Q: The target is human probable carboxypeptidase X1 (CPXM1), and the binder is a nanobody.

Target sequence: TGCPPLGLESLRVSDSRLEASSSQSFGLGPHRGRLNIQSGLEDGDLYDGAWCAEEQDADPWFQVDAGHPTRFSGVITQGRNSVWRYDWVTSYKVQFSNDSRTWWGSRNHSSGMDAVFPANSDPETPVLNLLPEPQVARFIRLLPQTWLQGGAPCLRAEILAC

Starting nanobody: EVQLLESGGGEVQPGGSLRLSCAASGFTFSSYAISWYRQAPGKQREWVSTIYSGGKTNYAESVKGRFTISRDNAKNTLYLQMSSLRAEDTAVYYCARHVSTGSTYAFDYWGQGTLVTVKP

The two are predicted to dock like this:
């Protein structure tokens, strides 16, 4: 059995607990990086269908503050929900922190290196990655490593925690 | 209920400066990202800048280096410090709160706007 969602999709995790390294616009900000969020209905609206980092951001990250020590067990990602523009992250790393200052990574124990998780290949299909080992921390970051060629790092996410 | 009230607009010479304010009431201001938008006559409303609840900021390319967004959570007030103003900055400036939803519908709260005129 899997651990339940932390609450990005359900809005149990408030916008104030989501941050990012950069955003292309307000409508592509971290508050839009919630699993299954849908692009808004009007042209030029402020409710696009993902978080998207700026193209020039050399170290993009999307951060969730759980508000208290939390046992993180998995991550679900989607690409950008849009009717005429498609972007998605194709791989990412995961980091944890208790104070948002000192970070440690989810590790691949066979290699001794940070684990790299395969992510999305289309805008909508959710991809689940279980962490190699659950981690107890307050903050979790997703760090896009690769994304759609010619595009930008864009994602929607849910975090699994027990 | 939710109210956003912009002020501080006026006429200014090119290269001049203005500071816009947005007073917020009716919601927990510190918990929301708040943005500035502007609309020039005959144009669509365009995004200018956002400040997130954690204090991070983002800017449209056209205003980077010239405009600074800030917030005072104790006074429930959003600010936009504008400098090196140009004629193309002439517009009505609005502040706005946006909410995230799991639906295709989102609810915007907009202020009434404050006019900034940069003389040619």
């Amino acid at each position: 059995t899997g651990c339940p969602p932390l609450g990005l999709e359900s809005l149990r995790v408030s916008d104030s607990r989501l941050e990012a390294s950069s955003s292309q616009s307000f409508g592509l900000g971290p508050h839009r990086g919630r699993l299954n969020i849908q692009s808004g209905l009007e042209d030029g609206d402020l409710y696009d269908g993902a978080w998207c980092a700026e193209e020039q951001d050399a170290d993009p990250w999307f951060q969730v503050d759980a508000g208290h020590p939390t046992r993180f067990s998995g991550v679900i990602t989607q690409g950008r929900n849009s009717v005429w523009r498609y972007d998605w992250v194709t791989s990412y790393k995961v980091q944890f922190s208790n104070d948002s200052r000192t970070w440690w990574g989810s590790r691949n124990h066979s290699s001794g290196m940070d684990a790299v998780f395969p992510a999305n290949s289309d805008p909508e299909t959710p991809v689940l990655n279980l962490l190699p080992e659950p981690q107890v921390a307050r903050f979790i970051r997703l760090l896009p490593q690769t994304w759609l060629q010619g595009g930008a790092p864009c994602l929607r996410a849910e975090i699994l925690a027990c | 209920e939710v109210q956003l009230l912009e002020s501080g607009g006026g006429e200014v010479q090119p290269g001049g400066s203005l500071r816009l304010s947005c007073a917020a009431s009716g919601f927990t201001f510190s918990s929301y990202a708040i943005s500035w938008y502007r609309q020039a006559p005959g144009k669509q409303r365009e995004w200018v800048s956002t400040i997130y609840s954690g204090g991070k900021t983002n800017y449209a390319e056209s205003v980077k280096g010239r405009f600074t967004i800030s917030r005072d959570n104790a006074k429930n007030t959003l600010y936009l410090q504008m400098s090196s103003l140009r004629a193309e900055d002439t517009a009505v400036y609005y502040c706005a709160r946006h909410v995230s939803t799991g639906s295709t519908y989102a609810f915007d709260y907009w202020g009434q706007g404050t006019l900034v005129t940069v003389k040619p």

What is the site like?

A: It is formed by target loops that mix charged residues, such as D43 and R85, with hydrophobic and aromatic ones, such as L46, W84 and Y86. All structures and binding changes discussed here are computed predictions, not experimental observations.

Q: Does G102S/A106L/F107Y, in the nanobody's CDR3, leave predicted binding intact?

A: The original residues have no reliable contacts, because the starting nanobody cannot be placed confidently on the target. Predicted binding stays just as poor, and the mutant's placement is also uncertain. The start remains the parent sequence, on which new mutations are made.

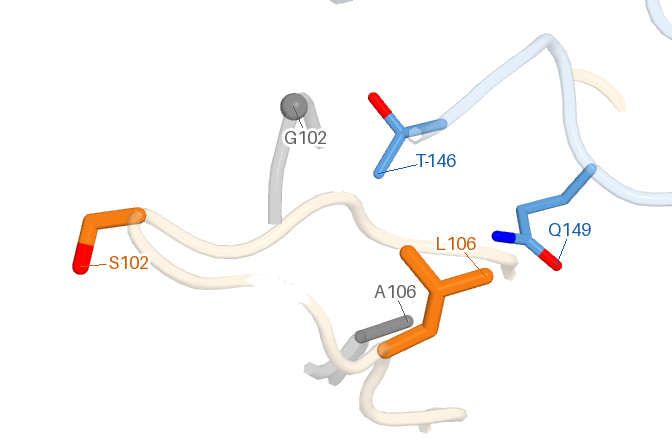
G102S and A106L with target T146 and Q149, the old binder laid onto the new pose, showing old side chains in gray, new ones in orange and target residues in blue. The close-ups each come from a single predicted structure, whose polar contacts are dashed; the text goes by what most predictions agree on, which may be fewer bonds.

Q: Would Y52L/Y105F/F107M, which alters aromatics in CDR2 and CDR3, be expected to raise or lower binding?

A: Neither; it would likely stay equally poor. There is still no dependable pose to interpret.

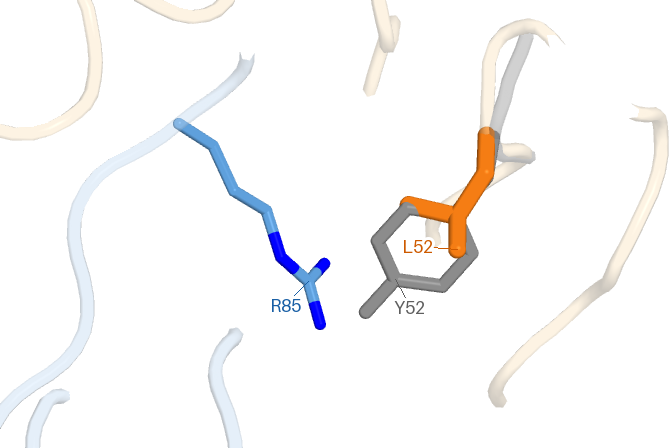
Y52L with target R85, the old binder overlaid on the new pose.

Q: Is the CDR3 mutant V99G/T101K/T104W predicted to be the better binder?

A: No, it is predicted to be comparably weak, again without a defined interface.

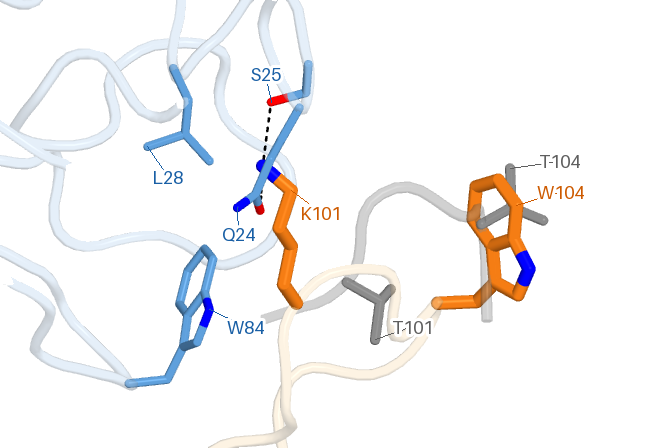
T101K and T104W with target Q24, S25, L28 and W84, the old binder overlaid on the new pose.

Q: Does S100Y/Y105S/F107Y, also in CDR3, leave binding as it is?

A: Yes, predicted binding is essentially untouched. Moving the aromatics around yields no convincing pose, and the parent sequence stays.

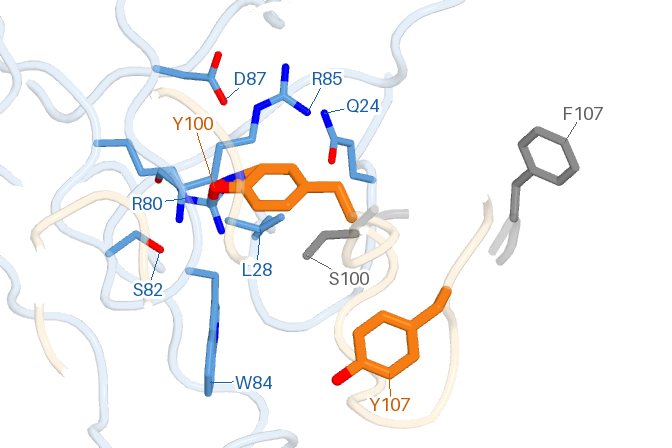
S100Y and F107Y with target R80, W84 and R85, the old binder overlaid on the new pose.

Q: Would S53T/K56R/T101P, spanning CDR2 and CDR3, be expected to raise or lower binding?

A: Raise it greatly, by prediction, so this becomes the parent sequence. In CDR2, T53 hydrogen-bonds to the backbone of target S82 and V83 and rests against V83, W84 and Y86, while binder R56 grazes target L41. In CDR3, P101 nestles against target L46, Y47, D48 and W84. Threonine's extra methyl and proline's rigid ring may add nonpolar contact and steady the loops, though no single mutation can take the credit.

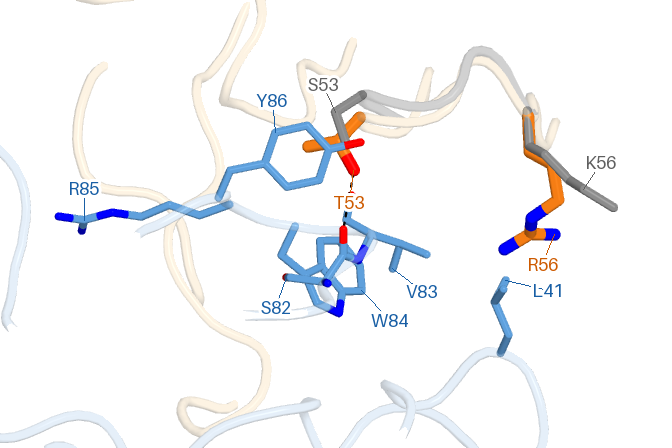
S53T and K56R with target L41, S82, V83, W84 and Y86, the old binder overlaid on the new pose.

Q: Is S31N/S100Y predicted to be the better binder?

A: In the parent sequence, S31 in CDR1 lies against target Y86 and shares a backbone hydrogen bond with it, while S100 brushes target L28, R80 and W84. The mutant is predicted to be far worse and is dropped. Its pose becomes uncertain, so contacts cannot show which mutation is responsible.

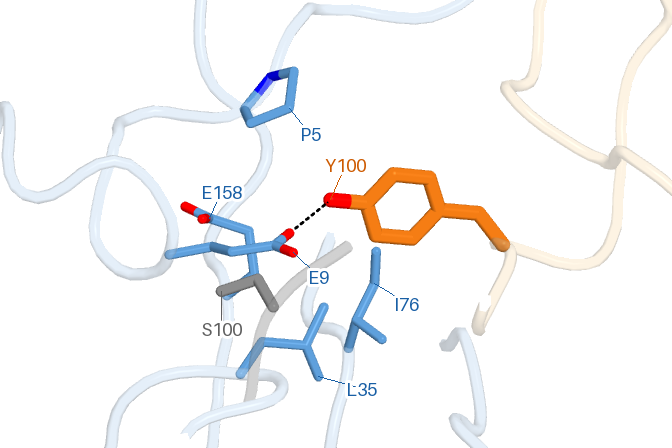
S100Y with target P5, E9, L35, I76 and E158, the old binder overlaid on the new pose.

Q: Does V99D/T104W leave binding intact?

A: The backbone of V99 hydrogen-bonds to target R80, and T104 has no lasting contact. The pair is predicted to impair binding and is not kept. No reliable pose remains. A charge at binder position 99 might be costly to bury, but that is conjecture.

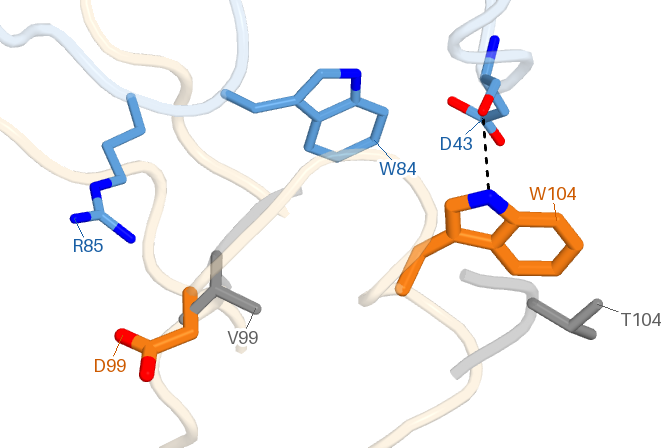
V99D and T104W with target D43, W84 and R85, the old binder overlaid on the new pose.

Q: Would S100Y/T104W, replacing that lightly touching serine and that uninvolved threonine, be expected to raise or lower binding?

A: Lower it sharply, according to the prediction, and the defined pose is lost again. Both S100Y mutants of this parent sequence fare badly, which casts suspicion on the tyrosine without isolating it.

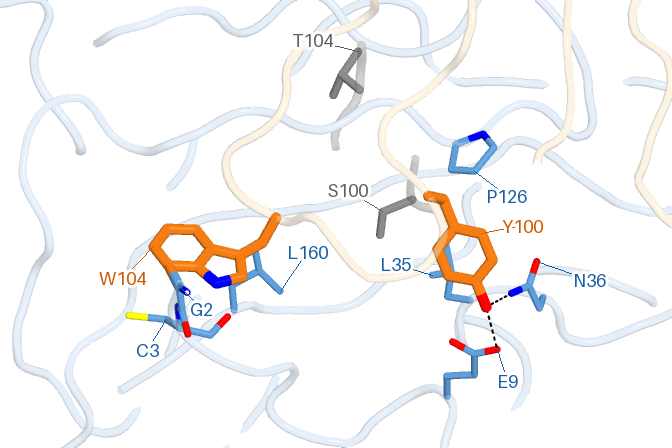
S100Y and T104W with target E9, L35, N36 and L160, the old binder overlaid on the new pose.

Q: Is T50R/T104K predicted to be the better binder?

A: Neither threonine consistently touches the target. The mutant is predicted to be far better and becomes the parent sequence. R50, in CDR2, forms a salt bridge with target D43 and lies against W84, while binder K104 finds no steady partner. Arginine's reach and flat, charged tip plausibly suit an acid beside an aromatic ring, although K104 could contribute indirectly.

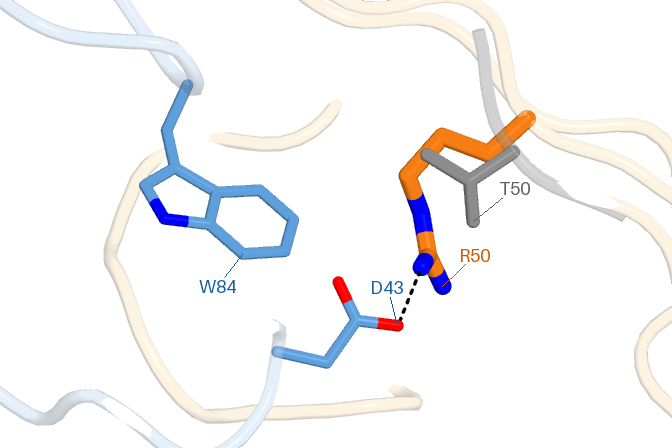
T50R with target D43 and W84.

Q: Does N58K/S100W leave binding intact?

A: N58, in CDR2, only skims target D43, as S100 does target R80 and W84. Predicted binding is essentially untouched, so the parent sequence stays. K58 makes a salt bridge with target D43, and W100 spreads across target L28, L46, Y47, D48, R80 and W84. However, binder P101 loses its packing against W84, so tryptophan may partly compete with its neighbor. Its tolerance here also suggests that size alone does not explain the S100Y mutants.

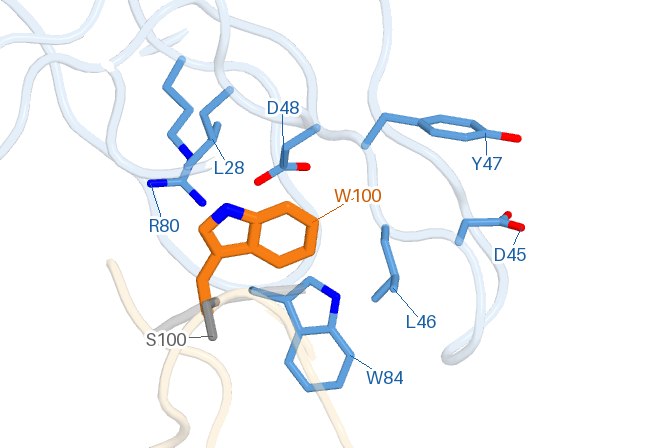
S100W with target L28, L46, Y47, D48, R80 and W84.

Q: Would P101L alone be expected to raise or lower binding?

A: P101 sits against target L46, D48 and W84. Predicted binding is about the same, and proline stays. Leucine covers target G27, L28, L46, Y47 and D48, but not W84. Binder S100 and K104 gain hydrogen bonds to target Q24 and D43 respectively, while binder S31 stops packing against Y86. The gains and losses apparently cancel.

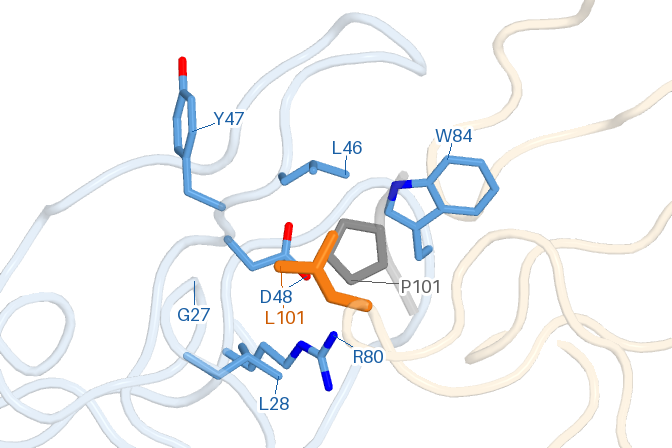
P101L with target G27, L28, L46, Y47, D48 and W84.

Q: Is S31H/N58K/K104Y predicted to be the better binder?

A: S31 has its packing and backbone bond with target Y86, N58 just reaches target D43, and K104 has no stable contact. The mutant is predicted to be better and becomes the parent sequence. H31 keeps both Y86 interactions and extends to target W88 and L148. K58 packs against D43 and forms a salt bridge, while Y104 remains unengaged. Since N58K brings no net gain alongside S100W, the histidine ring meeting a hydrophobic patch is an appealing explanation, but the effects are not separated.

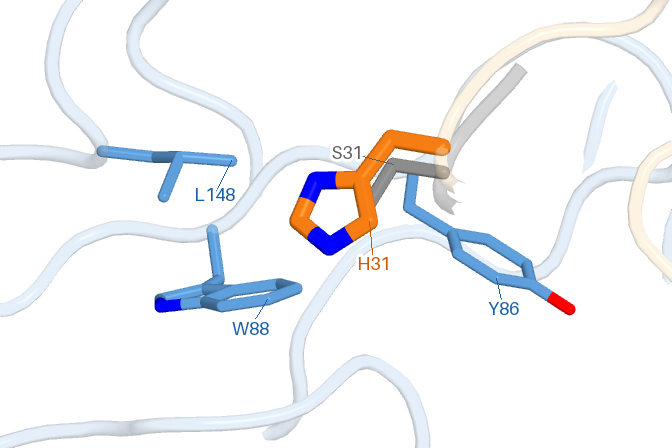
S31H with target Y86, W88 and L148.

Q: Does Y52W leave binding intact?

A: Y52 hydrogen-bonds to target D43 and leans on V83 and W84. The mutation is predicted to impair binding severely and is discarded. Tryptophan keeps that packing but loses the hydrogen bond. Binder H31, T53 and K58 also lose packing against target W88, W84 and D43 respectively, although binder Y104 now bonds to D43. The larger ring, lacking tyrosine's hydroxyl, probably disturbs the surrounding fit.

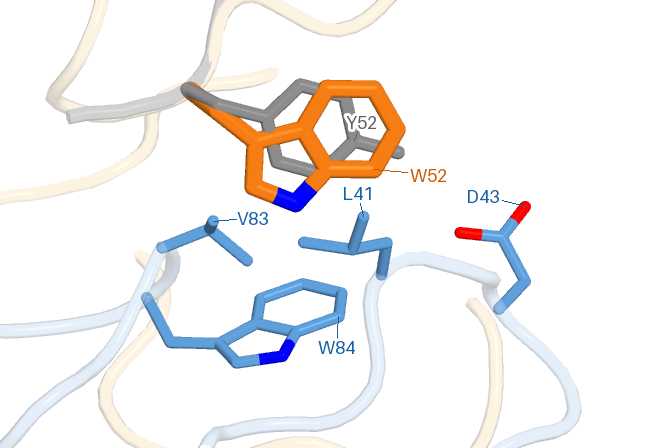
Y52W with target L41, D43, V83 and W84.

Q: Would Y32K/G102Y be expected to raise or lower binding?

A: Y32, in CDR1, rests against target R85, and G102 lightly touches target D43 and L46. Predicted binding falls steeply, so the parent sequence stays. K32 still meets R85, but brings like charges together. Y102 gains packing against target S25, G27 and L46, plus hydrogen bonds to their loops' backbone. Meanwhile, binder V99 loses its contacts with target R80 and R85, and K58 its packing against D43. Charge repulsion is a plausible cause, as is losing glycine's flexibility.

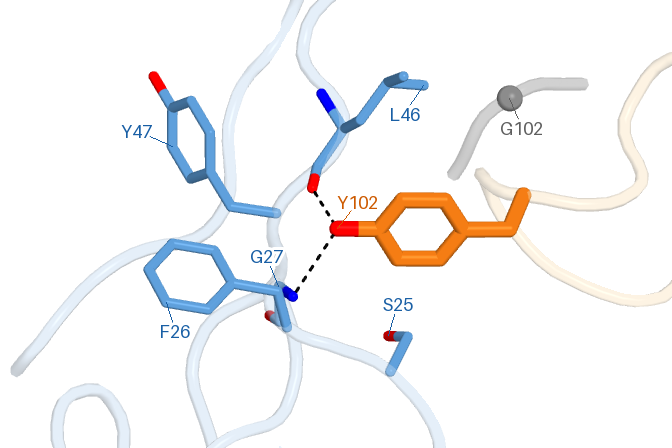
G102Y with target S25, F26, G27, L46 and Y47.

Q: Which design comes out best overall?

A: The one carrying S31H/T50R/S53T/K56R/N58K/T101P/T104Y, which has a confidently modelled interface and is predicted to bind far better than the start.

Its sequence: EVQLLESGGGEVQPGGSLRLSCAASGFTFSHYAISWYRQAPGKQREWVSRIYTGGRTKYAESVKGRFTISRDNAKNTLYLQMSSLRAEDTAVYYCARHVSPGSYYAFDYWGQGTLVTVKP

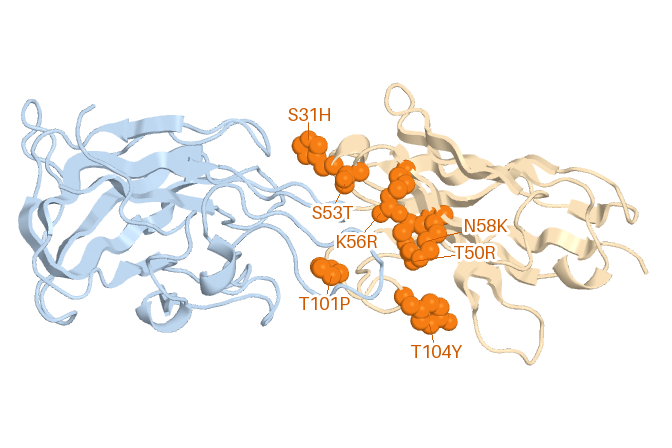
The whole final complex, with the target pale blue, the binder pale orange and side chains that differ from the start as orange spheres.

Q: What does this target want from a binder?

A: The predictions favor gripping the target loop from S82 to Y86 through backbone hydrogen bonds from binder H31, A33 and T53, and surrounding target W84 with binder A33, R50, Y52, T53, H98 and P101. Around target D43, they favor positive side chains at binder positions 50 and 58 and tyrosine's hydroxyl at 52. Rings at binder 31 and 32 suit target Y86 and R85, while 101 accepts nonpolar proline or leucine.

They disfavor tryptophan at binder 52 and, less certainly because the mutations come paired, lysine at 32, aspartate at 99 and tyrosine at 100. Extra CDR3 contacts bring no predicted gain in the mutants that give up existing ones.